# Designing an antibody against a bacterial BON domain

The target comes from a bacterial BON domain-containing protein. The site spans a helix and neighbouring loops and strands, and offers both acidic and basic side chains.

Target sequence: IRIGSNISMSTKTHYSWLTSKVKTQLLTTDNISSNNIKVITENGEVFLMGLVTDAEANTAVDVARNVSGVERVIKVFEYL

Starting antibody Fv: VH: DVQLQESGPSLVKPSQTLSLTCSVTGDSVGSHQWSWIRKFPGNRLEYMGYVSARGSTTYNPSLKSRISITRDTSKNQYYLDLNSVTTEDTATYYCANVNLEYWGQGTLVTVSA VL: DIVLTQSPATLSVTPGNSVSLSCRASQSIRQTLHWYQQKSHESPRLLIKYANTLMSGIPSRFRGRGRGTRFRLSINSVETEDFGMYFCQQDDLELNTFGGGTKLEIK

The predicted pose of the binder on its target:
Amino acid sequence: IRIGSNISMSTKTHYSWLTSKVKTQLLTTDNISSNNIKVITENGEVFLMGLVTDAEANTAVDVARNVSGVERVIKVFEYL
Amino acid sequence: DVQLQESGPSLVKPSQTLSLTCSVTGDSVGSHQWSWIRKFPGNRLEYMGYVSARGSTTYNPSLKSRISITRDTSKNQYYLDLNSVTTEDTATYYCANVNLEYWGQGTLVTVSA
Amino acid sequence: DIVLTQSPATLSVTPGNSVSLSCRASQSIRQTLHWYQQKSHESPRLLIKYANTLMSGIPSRFRGRGRGTRFRLSINSVETEDFGMYFCQQDDLELNTFGGGTKLEIK
Repeated sequence: IRIGSNISMSTKTHYSWLTSKVKTQLLTTDNISSNNIKVITENGEVFLMGLVTDAEANTAVDVARNVSGVERVIKVFEYL
Repeated sequence: DVQLQESGPSLVKPSQTLSLTCSVTGDSVGSHQWSWIRKFPGNRLEYMGYVSARGSTTYNPSLKSRISITRDTSKNQYYLDLNSVTTEDTATYYCANVNLEYWGQGTLVTVSA
Repeated sequence: DIVLTQSPATLSVTPGNSVSLSCRASQSIRQTLHWYQQKSHESPRLLIKYANTLMSGIPSRFRGRGRGTRFRLSINSVETEDFGMYFCQQDDLELNTFGGGTKLEIK
């Protein structure tokens, strides 16, 4: 447990859980290569990164946006 | 599966606050993001803003000084308050999910003296 | 700051003929443009998302295309139930905007 952090253990667990939920949904989604997409969450905001096509980005955003607990999705993609 | 229904007064006087309720079934208000949209006479649509799963809000900058979107997760409802209305706020008001796939039926609100 | 400009404002067509509606964005939105139909006294109905993906239950006579700043909605062999308003909308949670609409009416 970090002494200098005001972030609780439950907050960190929530970020890990949300990241895992989004990643799992992406893994089960057709027409995207989820290995090319990095998922980072902070305060319920989901950052999607990677080198993708427009179609892959669009699908990933739709999937992430519909995961329960997601506050919003922020696209940080590079496009092929 | 998801259904939304607007409710509230159909007539509001200038300078008052326009207050509407959206009742949601088939999904939890606390789990997703929810929007308000309005359609003016003349068929122009305006996105007004949304409330997030945790209750934070994002508003159209043109409305930011007058708009408030709130929610009550125990009632599975979210709300629109638009302050200091004028006749230019006369419109049909819709609630919708954030990706605008599921819409309420809309409610016409007339601002008139 | 993204402005969507739809043209024409009104399009008159005889049923059975085909039409094409235009939406132009003030800056590139790649493919994050969606098309809605709204008939009198109804709520908007999502027809096409991401420029070219037809929603379930929407007839195949509807087709979307475009990327960047130029987008079109085509309706092959217009049917009487197709008359109404058509809106384009760009999809950004903080920048959601609509085009001014195209009214599709019987000639």

Each effect described rests on scoring a predicted interface, so structures and outcomes alike are computed, not measured. H: and L: mark the antibody's heavy and light chains, each numbered sequentially, while unprefixed residues belong to the target. Every mutant is compared with the template, the best design so far.

## Arginine in place of L:Tyr50

Q: What does arginine do at this CDR-L2 position?

A: The change is predicted to be strongly deleterious. L:Tyr50 lies against Asn58 and Asp62 on the helix and hydrogen-bonds to Asp62, whereas the mutant cannot be placed reliably. Arginine could pair with an aspartate, but the ring's fit probably matters more, and L:Lys49 already supplies that charge.

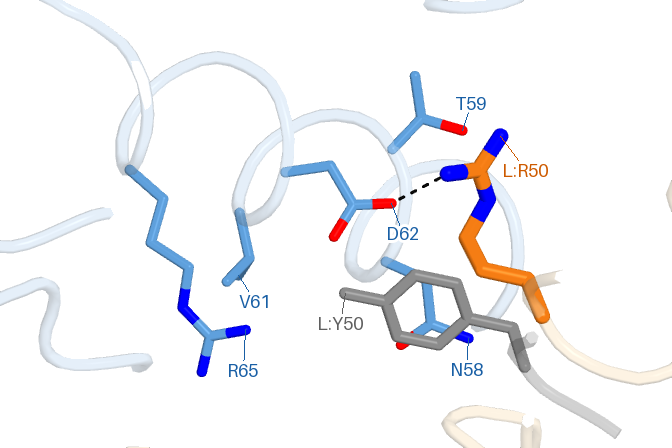
Arginine in place of L:Tyr50 near Asn58 and Asp62, with the old side chain gray, the new one orange and target residues blue. The close-ups each come from a single predicted structure, whose polar contacts are dashed; the text follows the consensus of the predictions, so the two can differ.

## Glutamine in place of H:His32

Q: How does glutamine fare here in CDR-H1?

A: It is far inferior by the score. The histidine rests against Ser68, and without it no convincing complex emerges. A flexible amide may be a poor substitute for a flat ring.

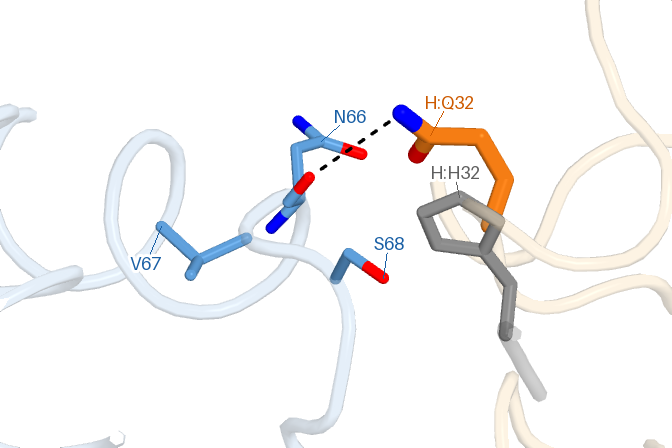
Glutamine in place of H:His32, with Asn66, Val67 and Ser68.

## Aspartate in place of L:Tyr50, lysine in place of L:Glu94

Q: What follows from changing CDR-L2 and CDR-L3 together?

A: The pair is predicted to be highly deleterious, and the binding mode becomes uncertain. Aspartate would put negative charge near Asp62, while lysine would turn the L:Glu94 salt bridge with Arg72 into a meeting of positive charges. Either could be responsible.

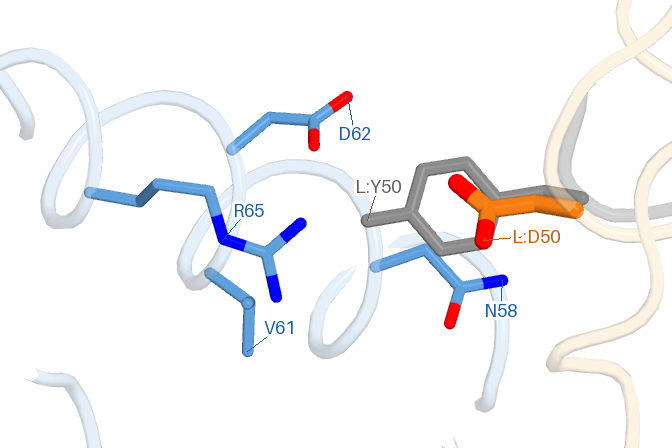
Aspartate in place of L:Tyr50, laid onto the template's pose near Asn58 and Asp62.

## Leucine in place of H:Arg54, arginine in place of H:Ser56

Q: What if the arginine of CDR-H2 moves two positions along?

A: This mutant is superior by the score and becomes the template. H:Arg54 makes a salt bridge with Glu71 and a hydrogen bond to the Asn43 backbone. Leucine gives up both, but keeps the packing and the main-chain hydrogen bond with Glu71. H:Arg56, replacing a serine that only grazes Glu71, takes over the bond to Asn43. Sharing the work may suit this loop, though neither change can be credited alone.

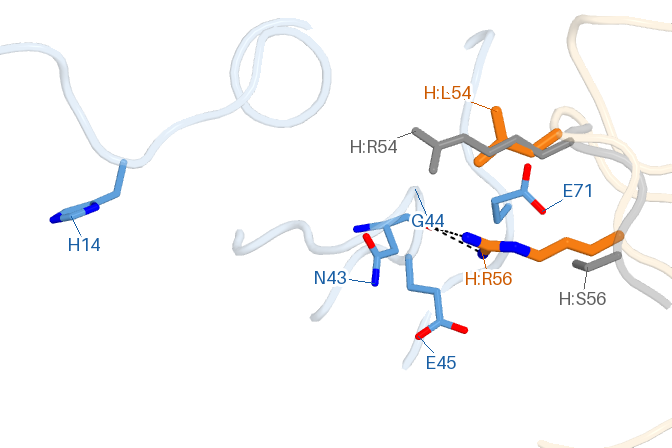
Leucine in place of H:Arg54 and arginine in place of H:Ser56, with Asn43, Glu45 and Glu71.

## Histidine in place of H:Asn99

Q: What does a ring do at this CDR-H3 position?

A: By the score, the mutant is much inferior. Asparagine only brushes Arg65 and Asn66, whereas histidine presses against Arg65 and hydrogen-bonds to its backbone. However, the pose shifts. H:Gln33 gains packing with Glu71, but H:Glu101 comes close to Asp62, and that repulsion may outweigh the added contacts.

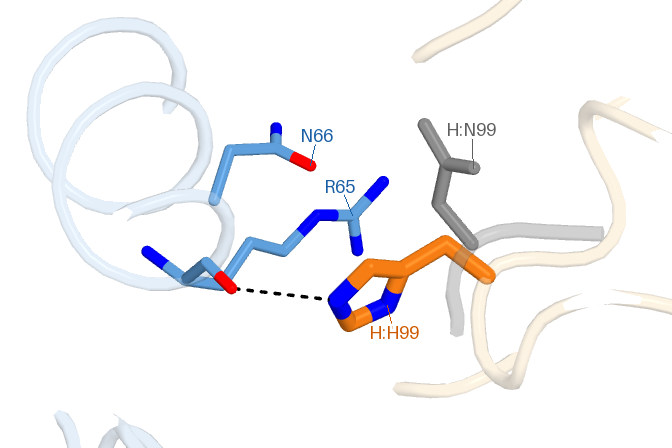
Histidine in place of H:Asn99 near Arg65 and Asn66, with the old binder laid onto the new pose.

## Glutamate in place of H:Val98

Q: H:Val98 in CDR-H3 leans on Arg65, so how does an acid do there?

A: A strongly deleterious effect is predicted, with no dependable pose. A salt bridge looks tempting, but Arg65 already pairs with L:Asp91, and Asp62 is nearby. The position probably needs nonpolar surface.

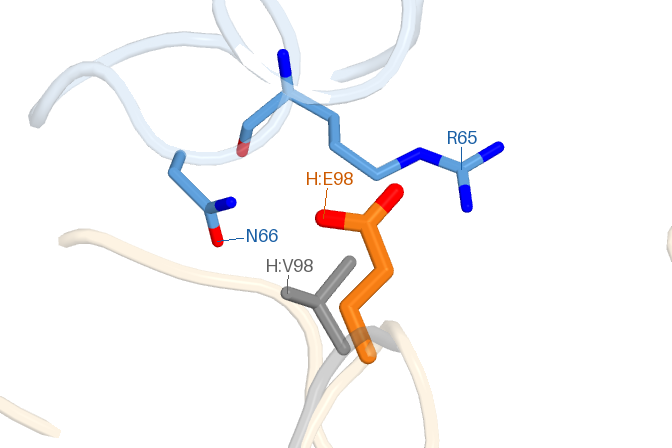
Glutamate in place of H:Val98, with Arg65 and Asn66.

## Arginine in place of H:Ser31, glutamine in place of L:Tyr50

Q: How do these CDR-H1 and CDR-L2 changes fare together?

A: They are far inferior by the score, leaving the complex poorly defined. H:Ser31 fits against Ser68, hydrogen-bonds to it and bonds backbone to backbone with Gly69. Arginine may crowd that close approach, while glutamine removes the ring from Asn58 and Asp62. Their effects cannot be separated.

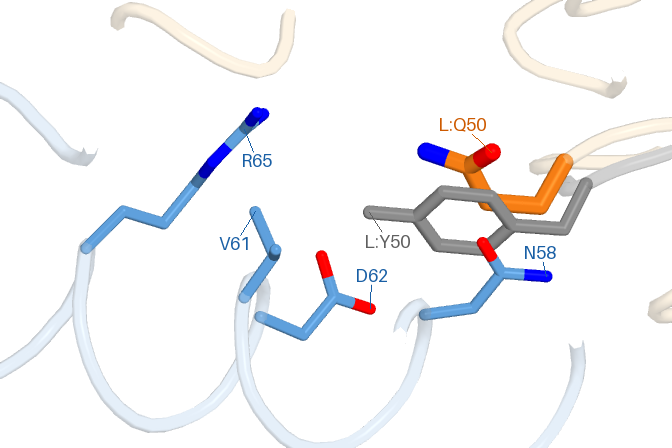
Glutamine in place of L:Tyr50, laid onto the template's pose near Asn58 and Asp62.

## Tyrosine in place of H:Ser52, tryptophan in place of H:Asn99

Q: What happens with new aromatics in CDR-H2 and CDR-H3?

A: The prediction is strongly deleterious, and no trustworthy arrangement appears. Tyrosine replaces a small hydrogen-bond partner of Glu71, and tryptophan replaces a residue at the fringe of Arg65 and Asn66. Either ring may be too bulky.

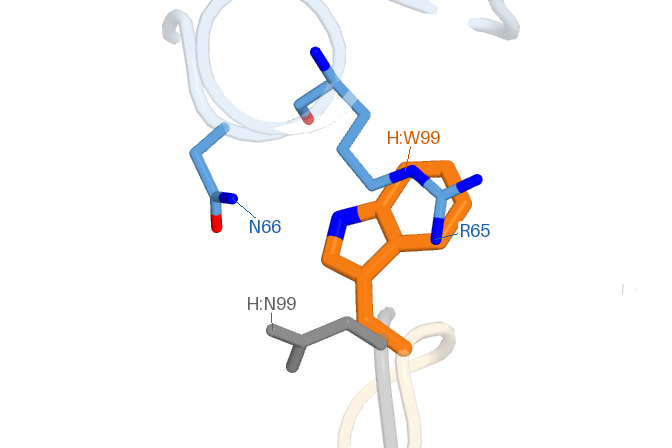
Tryptophan in place of H:Asn99, laid onto the template's pose near Arg65 and Asn66.

## Valine in place of H:Leu54

Q: Does one carbon fewer matter here in CDR-H2?

A: It does, as the mutant is greatly inferior by the score. Leucine nestles against Glu71 and bonds to it through the main chain, but valine yields no reliable pose. Both leucine and the original arginine are longer and unbranched at the beta carbon, so valine may fall short or strain the loop.

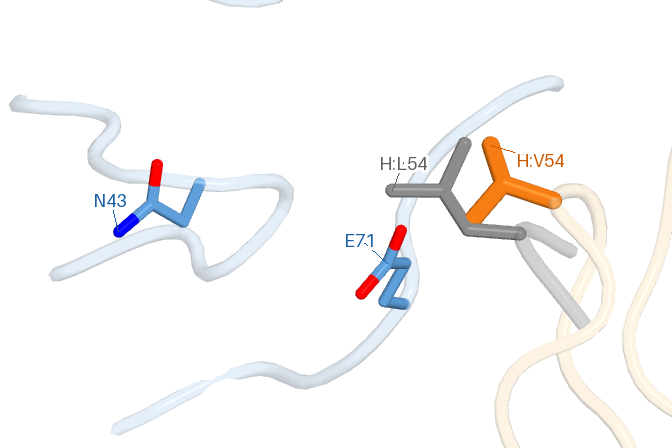
Valine in place of H:Leu54, with Asn43 and Glu71.

## Lysine in place of H:Asn99

Q: How does a positive charge do at this position?

A: Lysine is predicted to be very deleterious, and the antibody's placement becomes doubtful. The asparagine's faint contacts with Arg65 and Asn66 explain little. Since histidine also fares badly, space or loop shape may favor the smaller residue.

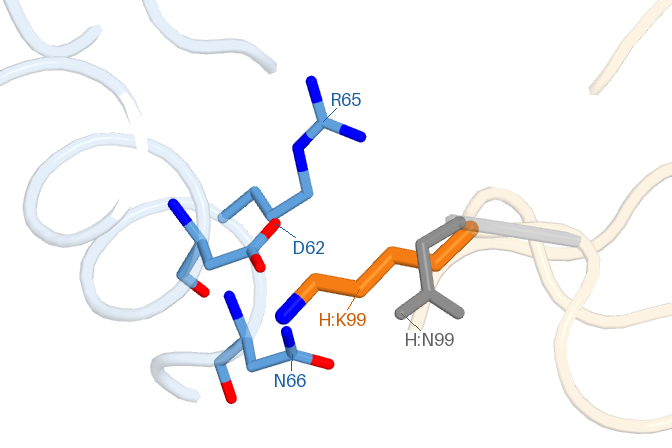
Lysine in place of H:Asn99, laid onto the template's pose near Asp62, Arg65 and Asn66.

## Tyrosine in place of H:Gln33

Q: What comes of an aromatic at this CDR-H1 position?

A: The result is far inferior by the score. Glutamine hydrogen-bonds to the Glu71 backbone, while the tyrosine mutant finds no clear docking arrangement. A rigid ring may not fit where the slender amide reaches.

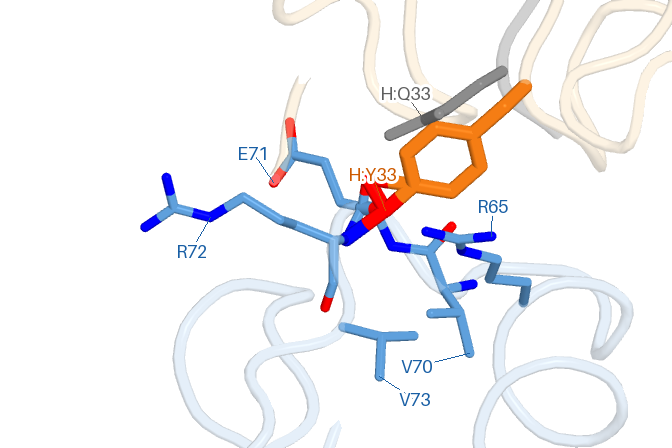
Tyrosine in place of H:Gln33, with Val70, Glu71 and Arg72.

## Asparagine in place of H:Ala53

Q: How does a polar side chain fare here in CDR-H2?

A: This change is predicted to be heavily deleterious, with the pose left in doubt. Alanine sits against Gly69, where the target's surface is mostly backbone. Asparagine may bring an amide into that spot without suitable partners.

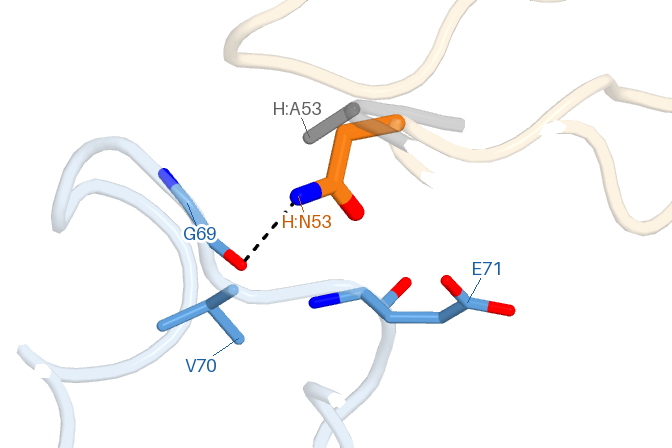
Asparagine in place of H:Ala53, with Gly69, Val70 and Glu71.

## Tryptophan in place of H:Val98

Q: What does the largest side chain do here in CDR-H3?

A: It is predicted to be beneficial, and the mutant becomes the template. Valine touches only Arg65, whereas tryptophan spreads across Asp62, Arg65 and Asn66 and hydrogen-bonds to Arg65 through its main chain. Elsewhere, H:His32 gains a bond to the Asn66 backbone and H:Arg56 a salt bridge with Glu71, although H:Gln33 loses its bond to Glu71. A broad, uncharged ring seems to cover this helix well, without the charge that glutamate brings.

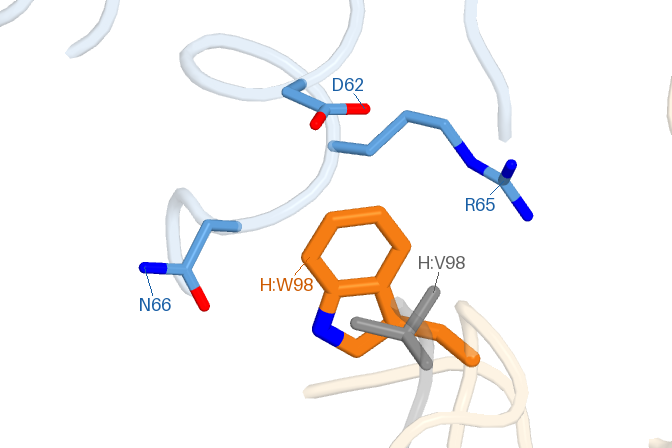
Tryptophan in place of H:Val98, with Asp62, Arg65 and Asn66.

## Proline in place of H:Ala53

Q: What is the effect of proline in CDR-H2?

A: The mutant is superior by the score and is carried forward as the template. Proline extends alanine's contact with Gly69 to Val70 and Glu71. Around it, H:Ser52 settles against Glu71, and H:Gln33 and H:Arg56 recover their bonds to the backbones of Glu71 and Asn43, respectively. Unlike asparagine, proline is compact and nonpolar, and it may also steady the loop.

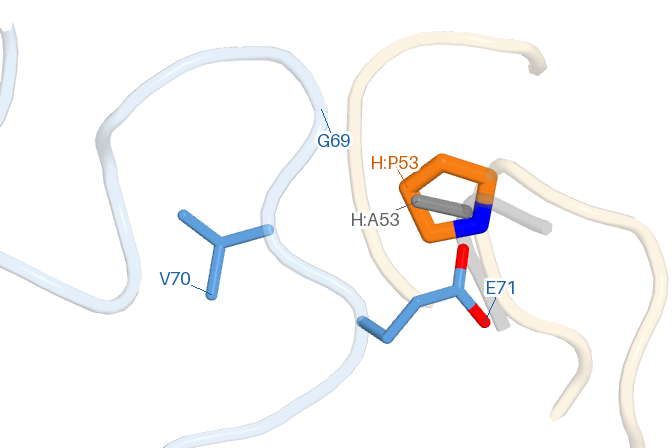
Proline in place of H:Ala53, with Gly69, Val70 and Glu71.

## Proline in place of H:Arg56, asparagine in place of L:Tyr50

Q: How does another CDR-H2 proline fare alongside an amide in CDR-L2?

A: Together they are predicted to be severely deleterious, giving no credible pose. Proline cannot supply arginine's hydrogen bond to Asn43 or its salt bridge with Glu71, and asparagine lacks the ring that covers Asn58 and Asp62. Either loss, or both, may account for this.

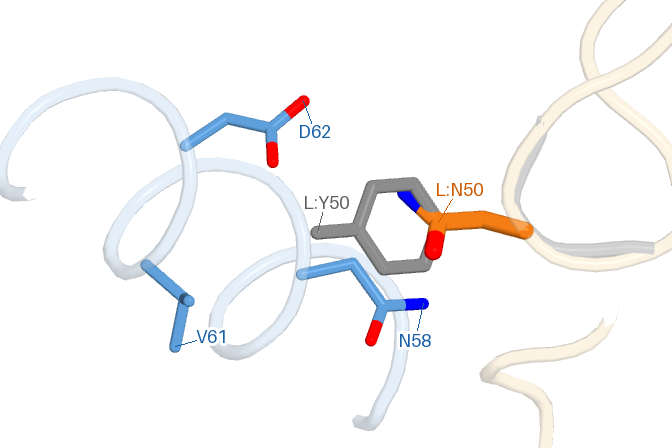
Asparagine in place of L:Tyr50, laid onto the template's pose near Asn58, Val61 and Asp62.

## What this target wants from a binder

The best design carries H:Pro53, H:Leu54, H:Arg56 and H:Trp98. It is far superior to the starting antibody by the score, and its interface is predicted with confidence.

Final design: VH: DVQLQESGPSLVKPSQTLSLTCSVTGDSVGSHQWSWIRKFPGNRLEYMGYVSPLGRTTYNPSLKSRISITRDTSKNQYYLDLNSVTTEDTATYYCANWNLEYWGQGTLVTVSA VL: DIVLTQSPATLSVTPGNSVSLSCRASQSIRQTLHWYQQKSHESPRLLIKYANTLMSGIPSRFRGRGRGTRFRLSINSVETEDFGMYFCQQDDLELNTFGGGTKLEIK

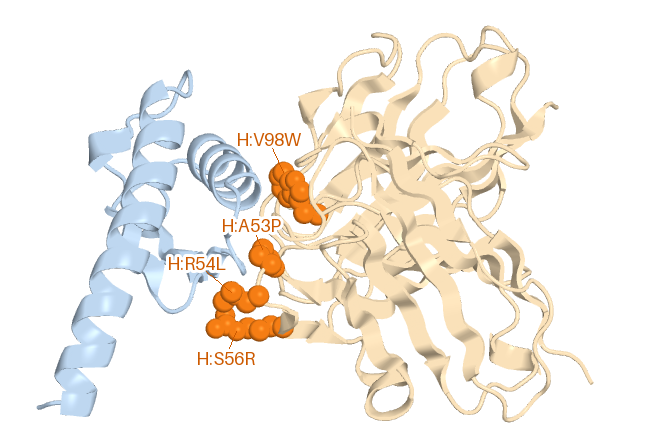
The whole final complex, with the target pale blue, the binder pale orange and side chains that differ from the start as orange spheres.

On the helix, the predictions favor aromatic cover: H:Trp98 over Asp62, Arg65 and Asn66, and L:Tyr50 over Asn58 and Asp62. Every mutant lacking that tyrosine fares badly, although only arginine is tested alone.

Along the loop from Ser68 to Glu71, they favor a close fit, with nonpolar H:Pro53 and H:Leu54, hydrogen bonds from H:Ser31, H:Gln33 and H:Ser52, and H:Arg56 reaching Glu71 and Asn43. Nearby, the H:His32 ring meets Asn66.

The modelled light chain adds complementary charges, none tested by a single change. L:Arg30 and L:Arg67 pair with Asp54, L:Lys49 with Asp62, L:Asp91 with Arg65, L:Asp92 with Lys75, and L:Glu94 with Arg72.

The predictions argue against an acid at H:98, larger residues at H:99, glutamine at H:32, tyrosine at H:33, asparagine at H:53 and valine at H:54. They favor added nonpolar contact at H:53 and H:98 that preserves the existing pose and keeps like charges apart.